Mutating a nanobody against a DUF4878 domain-containing protein

Target, a DUF4878 domain-containing protein from a Poribacteria bacterium: MNMKSRYLLLLTLLVFACSNRNSPRAVSEDFIYNYYQRADQAAALLLSHGLAAQKLEDEIVRVSEVREPGQQFDEVPNMTYQPLGTEEDEAHVLFNYQLTIKISDTTTHTRKVVIQTEQINGRWKVVNFDEY

Starting nanobody, numbered sequentially rather than by an antibody scheme: QVKLEESGGGSVQAGGSLRLSCAASGHTFRWYDMGWFRQVPGKEREGVARIERASGGTWYADSVRDRFTISQDNAKNTVYLQMNSLKLEDTAIYYCTLFYRVGSILLDDDNVWGQGTQVTVSS

Every structure and binding change here comes from a computer model's assessment of each mutant's interface, not from measurement.

1. What does G to Y at position 103, in the nanobody's CDR3 loop, do? Prediction: The mutant ranks worse than the starting design, which remains the parent sequence. The glycine only grazes target Y35 and E59, and with tyrosine the model cannot place the nanobody reliably. The loop may need glycine's flexibility or small size here.

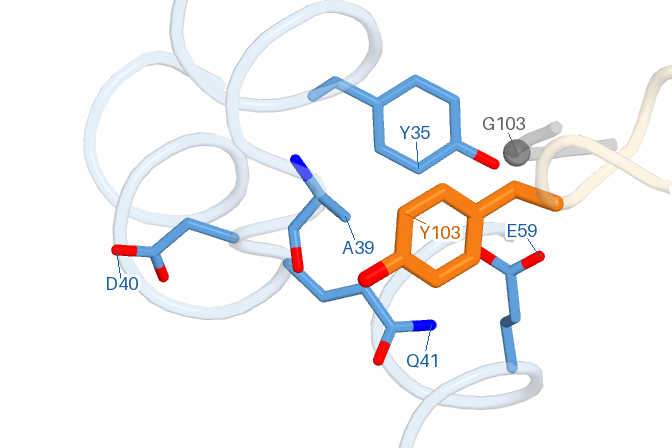
G to Y at position 103 near target Y35 and E59, with the old side chain gray, the new one orange and target residues blue. Each close-up shows one of several predicted models, with close polar atoms joined by dashes; only those that persist from model to model count as bonds in the text.

2. How does I to D at position 105, in CDR3, fare? Prediction: It is expected to be a far weaker binder and is dropped. The isoleucine rests against target Y36, I101, R111 and E131, whereas the mutant has no dependable binding mode. Aspartate probably gives up nonpolar packing while bringing a negative charge close to E131.

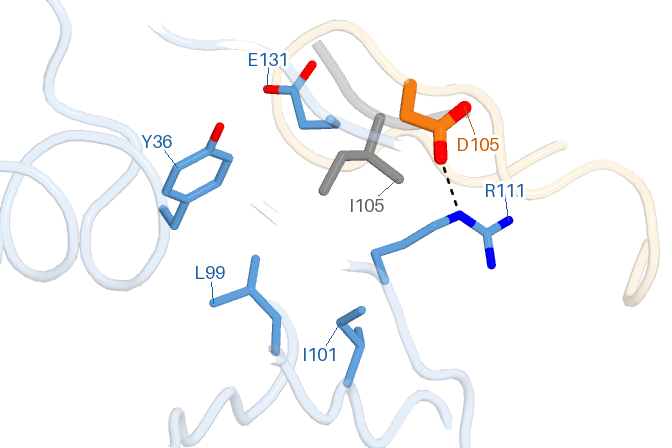
I to D at position 105, with target Y36, I101, R111 and E131.

3. What follows from S to I at position 104, in CDR3? Prediction: The mutation is predicted to strengthen binding, and this mutant becomes the parent sequence. The serine's hydrogen bond to target E131 goes, but the backbone hydrogen bond to target Y35 stays, and isoleucine packs against Y35, F129 and D130. Nanobody L107 also gains contact with target R111. Covering this partly aromatic patch seems worth more than the lost polar bond.

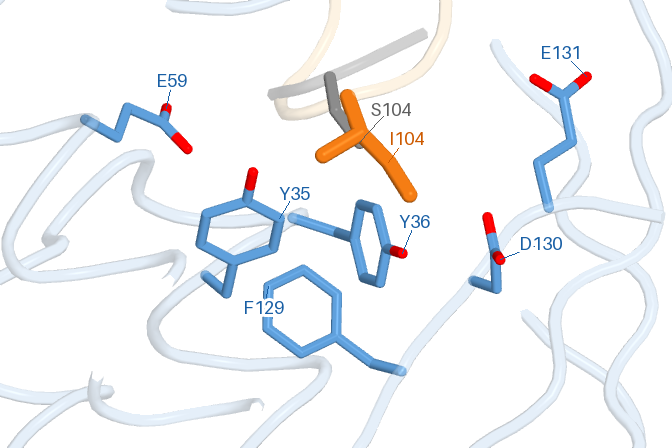
S to I at position 104, with target Y35, F129, D130 and E131.

4. What about G to S at position 103? Prediction: This mutant ranks far worse, so glycine stays. Its light contacts with target Y35 and E59 give way to an uncertain complex. Serine is small, which suggests that the loop needs a backbone shape that glycine adopts most easily.

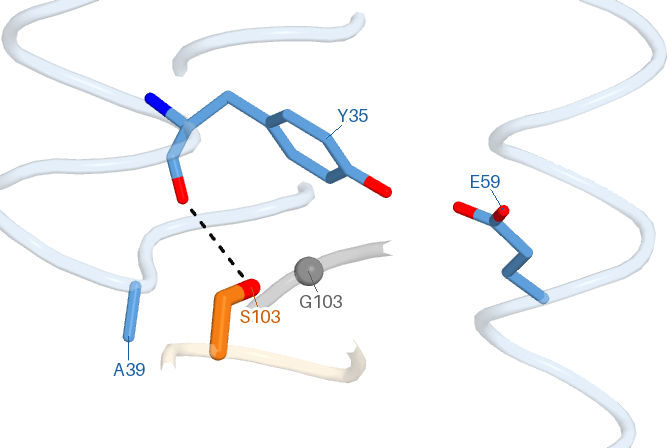
G to S at position 103, with target Y35, A39 and E59.

5. How do I to M at position 105 and D to Q at position 110, both in CDR3, fare together? Prediction: The pair is predicted to weaken binding greatly, and neither is kept. In the parent sequence, I105 lies against target Y36, R111 and E131, while D110 touches and hydrogen-bonds to target H109. The mutant cannot be positioned with confidence. Losing either the branched shape or the negative charge could be responsible.

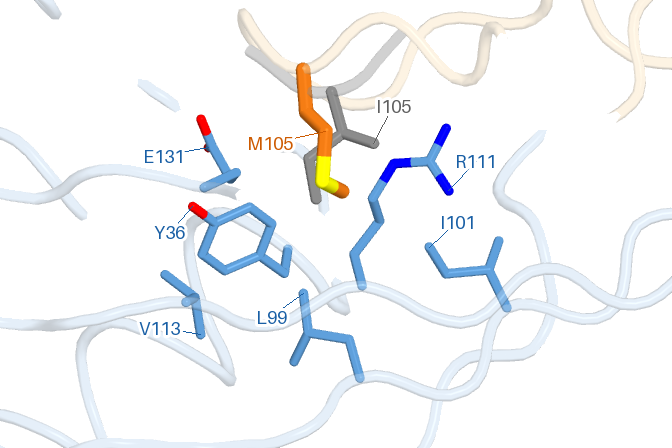
I to M at position 105, with target Y36, R111, V113 and E131.

6. What does D to A at position 109 do? Prediction: A much weaker binder is expected, and the aspartate is retained. This CDR3 residue forms a hydrogen bond to target H109 and a salt bridge with target R111. Alanine's methyl group can supply neither, which likely explains why no reliable complex emerges.

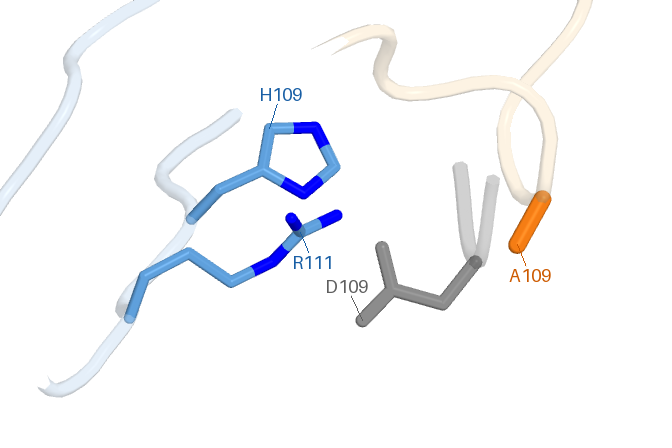
D to A at position 109, with target H109 and R111.

7. What happens with D to Y at position 110? Prediction: The mutant ranks far below the parent sequence and is set aside. Aspartate sits against target H109 and hydrogen-bonds to it; with tyrosine, the nanobody's placement is unresolved. A bulky, neutral ring appears to be a poor substitute for a short carboxylate beside this histidine.

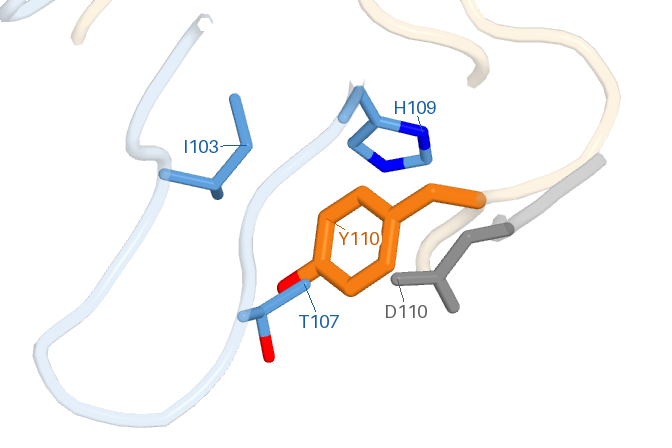
D to Y at position 110, with target I103, T107 and H109.

8. How does V to I at position 102, in CDR3, compare? Prediction: It is predicted to weaken binding, so valine stays. Isoleucine keeps the contacts with target P77 and M79 and adds target I101, but F29 in the nanobody's CDR1 loses target V76. The extra carbon may shift the fit enough to cost more than it adds.

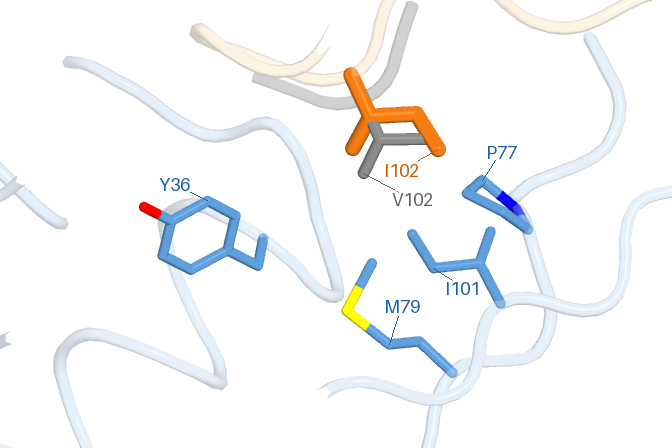
V to I at position 102, with target P77, M79 and I101.

9. What comes of A to W at position 54, in CDR2? Prediction: This mutant is expected to be a far weaker binder and is discarded. Alanine just brushes R62, V63 and V66 on a target helix, while the tryptophan mutant finds no convincing arrangement. There is probably too little room for its large ring system.

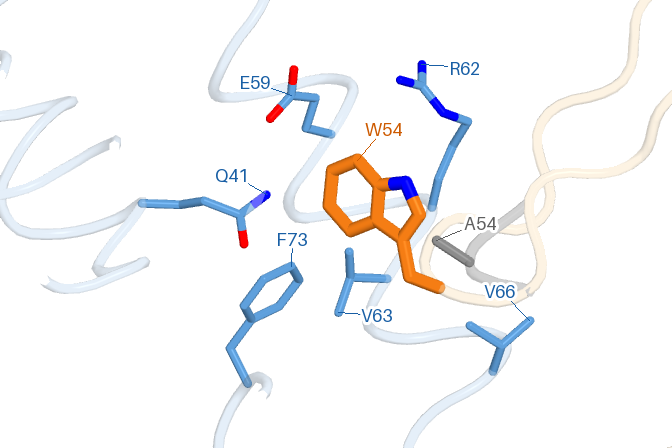
A to W at position 54, with target R62, V63, V66 and F73.

10. How does D to N at position 108, in CDR3, fare? Prediction: It ranks far worse, leaving the parent sequence unchanged. The aspartate makes only marginal contact with target R111, yet the model cannot settle on a complex with asparagine. That contact alone does not explain the drop. Attraction to the arginine, or a role in shaping the loop, may be involved.

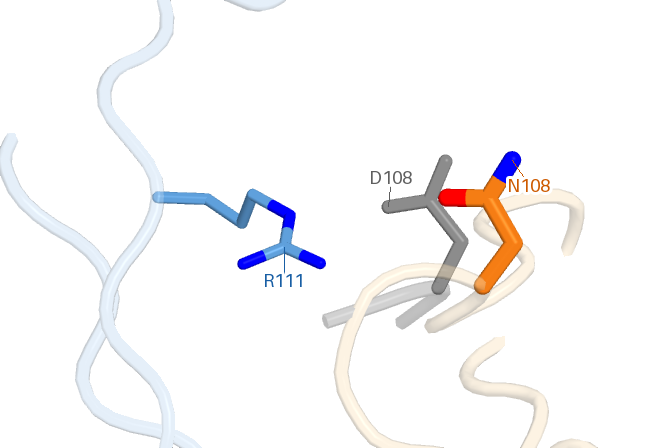
D to N at position 108, with target R111.

11. What do R to S at position 30, in CDR1, and S to T at position 55, in CDR2, do together? Prediction: The double mutant is expected to be a stronger binder and becomes the parent sequence. The old arginine lay near target R67, another positive charge. Serine removes that pairing, keeps contact with target F73, and forms two hydrogen bonds to the backbone of target E75, one through its own backbone. Nanobody W31 gains packing with target A39 and F73, plus a hydrogen bond to the F73 backbone. Threonine rests on target R62 as serine did. The contact changes cluster around position 30, but neither mutation is tested alone.

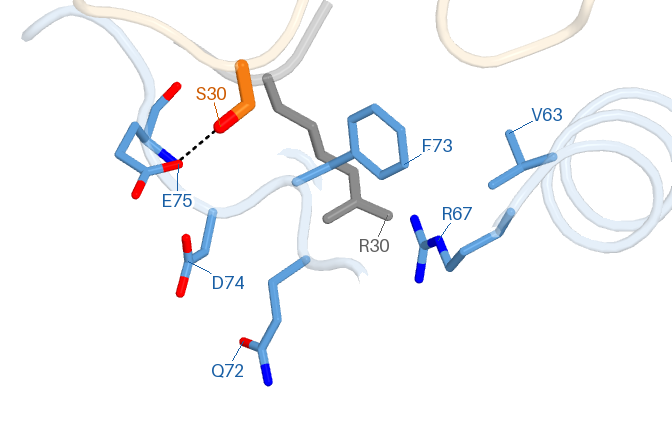
R to S at position 30, with target R67, F73 and E75.

12. What is the effect of A to G at position 54? Prediction: Binding is predicted to weaken, and alanine is kept. In the current parent sequence its methyl group packs against target F73. Glycine loses that contact and only skims target R62, V63 and V66. Taken with the tryptophan mutant, this suggests a space suited to a small side chain.

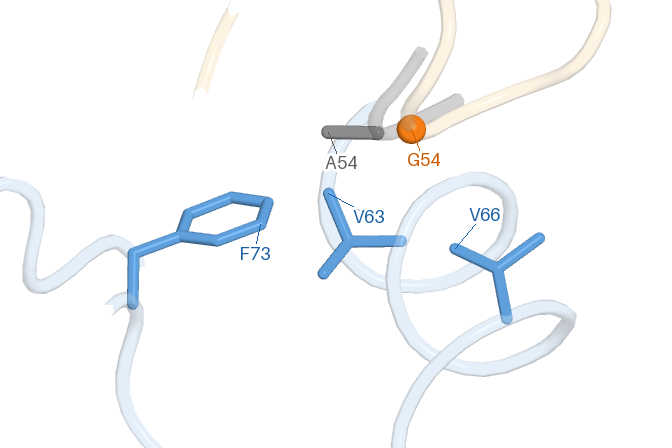
A to G at position 54, with target V63, V66 and F73.

13. How does G to A at position 103 turn out? Prediction: The mutant ranks much worse and is not carried forward. Glycine lightly touches target Y35, and adding just a methyl group leaves the binding mode uncertain. As with tyrosine and serine, a backbone constraint or very tight clearance is a plausible cause.

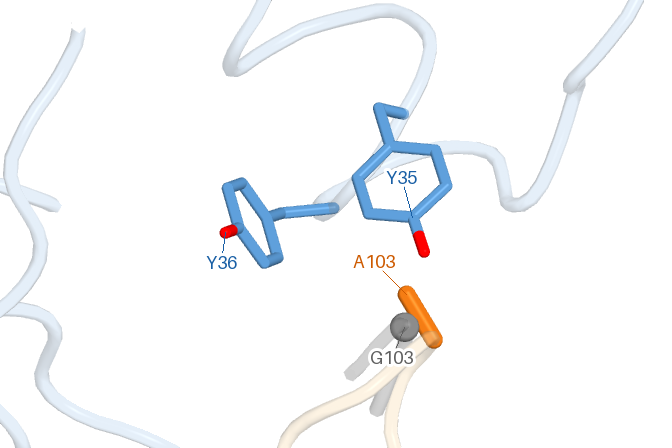
G to A at position 103, laid onto the parent sequence's pose, with target Y35 and Y36.

14. What does R to I at position 53, in CDR2, do? Prediction: It ranks better, giving a new parent sequence. Arginine packed against target F73, whereas isoleucine has only a glancing contact with target V66. Nanobody E52 also comes near target E59, a pairing of like charges. These contacts do not explain the gain.

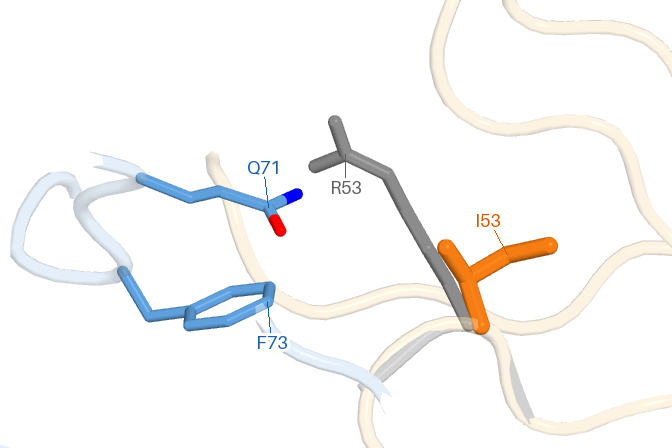
R to I at position 53, with target Q71 and F73.

15. How do S to R at position 30 and D to W at position 110 fare together? Prediction: A far weaker binder is expected, and both are dropped. In the parent sequence, S30 touches target F73 and E75 and bonds to the E75 backbone, while D110 bonds to target H109. The mutant yields no trustworthy complex. Arginine may renew the repulsion with target R67, and tryptophan may fit poorly as tyrosine did, but their effects cannot be separated.

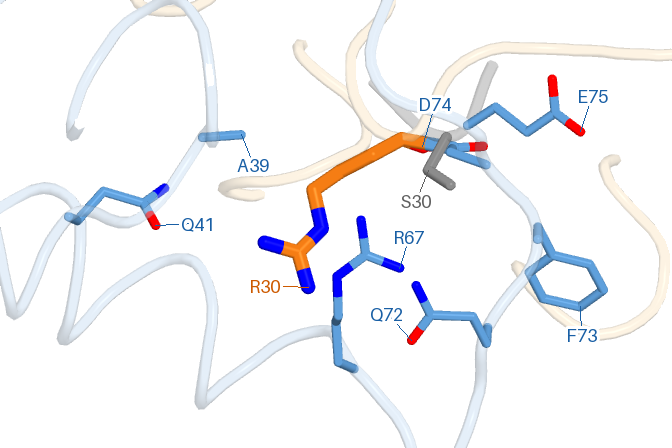
S to R at position 30, with target R67, F73 and E75.

16. What follows from D to S at position 109 with D to H at position 110? Prediction: Together they are predicted to weaken binding sharply, so both aspartates stay. Each hydrogen-bonds to target H109, and D109 also pairs with target R111. Without them the nanobody's position is uncertain. The replacements can still form hydrogen bonds, so negative charge or exact geometry probably matters at one or both sites.

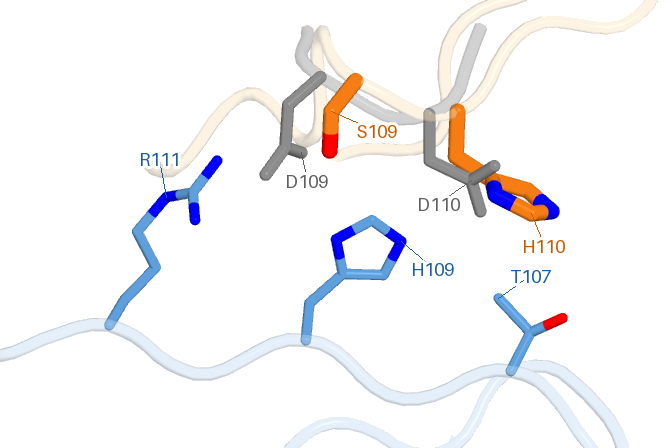
D to S at position 109 and D to H at position 110, with target T107, H109 and R111.

17. What about S to W at position 30 with G to D at position 56, in CDR2? Prediction: The pair ranks worse and is not kept. Tryptophan still touches target F73 but loses the packing and hydrogen bonds with target E75. Nanobody F29 loses target I103, and nanobody W31 loses target V63 and its bond to the F73 backbone. Position 56 grazes target V66 either way. A bulky residue 30 may displace CDR1, though the aspartate could contribute too.

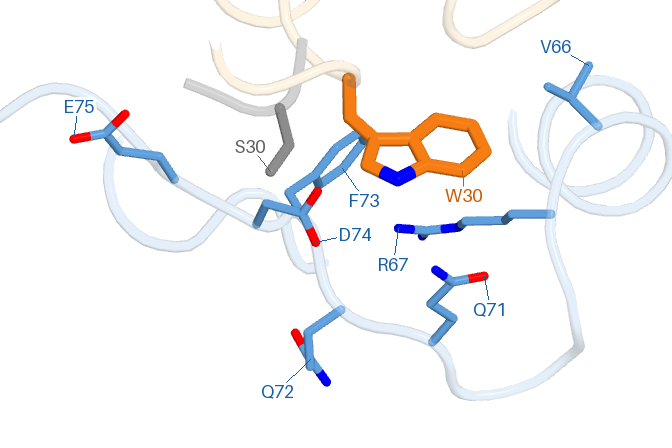
S to W at position 30, with target F73, D74 and E75.

18. How does G to S at position 103 fare in the current parent sequence? Prediction: It is expected to be a far weaker binder, and glycine remains. The glycine now brushes target Y35 and Y36, and serine again leaves the complex poorly defined. The mutations adopted in CDR1 and CDR2 do not appear to relax this position's preference.

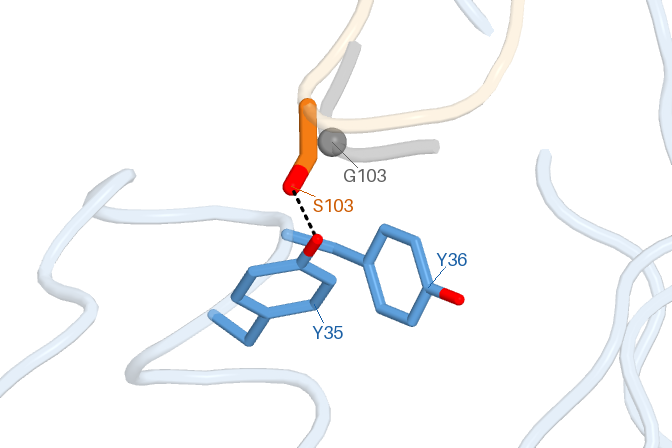
G to S at position 103, with target Y35 and Y36.

The best design is the mutant from step 14, which ranks far better than the start and has a confidently predicted interface. It carries R to S at position 30, R to I at position 53, S to T at position 55 and S to I at position 104.

Final nanobody: QVKLEESGGGSVQAGGSLRLSCAASGHTFSWYDMGWFRQVPGKEREGVARIEIATGGTWYADSVRDRFTISQDNAKNTVYLQMNSLKLEDTAIYYCTLFYRVGIILLDDDNVWGQGTQVTVSS

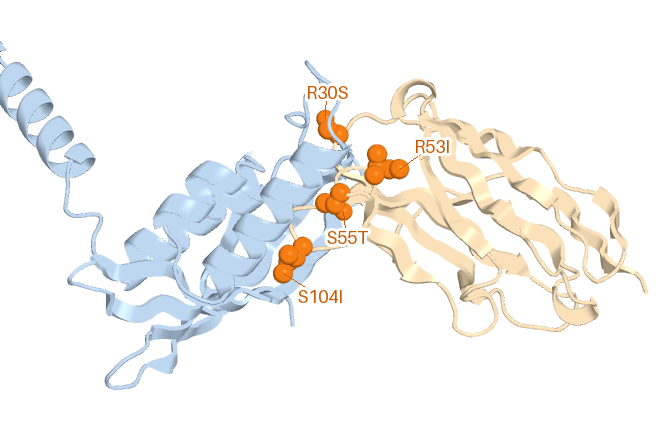
The whole final complex, with the target pale blue, the nanobody pale orange and the side chains that differ from the start as orange spheres.

Against this target, the predictions favor a CDR3 with nonpolar residues followed by acidic ones. Nanobody V102 meets target Y36, P77 and I101; I104 covers target Y35, F129 and D130; and I105 lies against target Y36, R111, V113 and E131. Nanobody Y100 and L107, never mutated here, add packing on target I103. Aspartates are favored at positions 108 to 110, near target H109 and R111, and glycine at position 103.

In CDR1, the favored arrangement has a small serine at position 30 bonding to the backbone of target E75, with nanobody F29 and W31 supplying aromatic packing on either side. In CDR2, the predictions prefer alanine at position 54 against target F73, and isoleucine over arginine at position 53. Serine 30 and threonine 55 are supported only as a pair.

The predictions argue against replacing nanobody G103, enlarging V102, putting an acid at position 105, removing the charges at positions 108 to 110, or placing a large ring at position 54. Bulky or positive residues at position 30 also look unfavorable, although that evidence comes only from double mutants.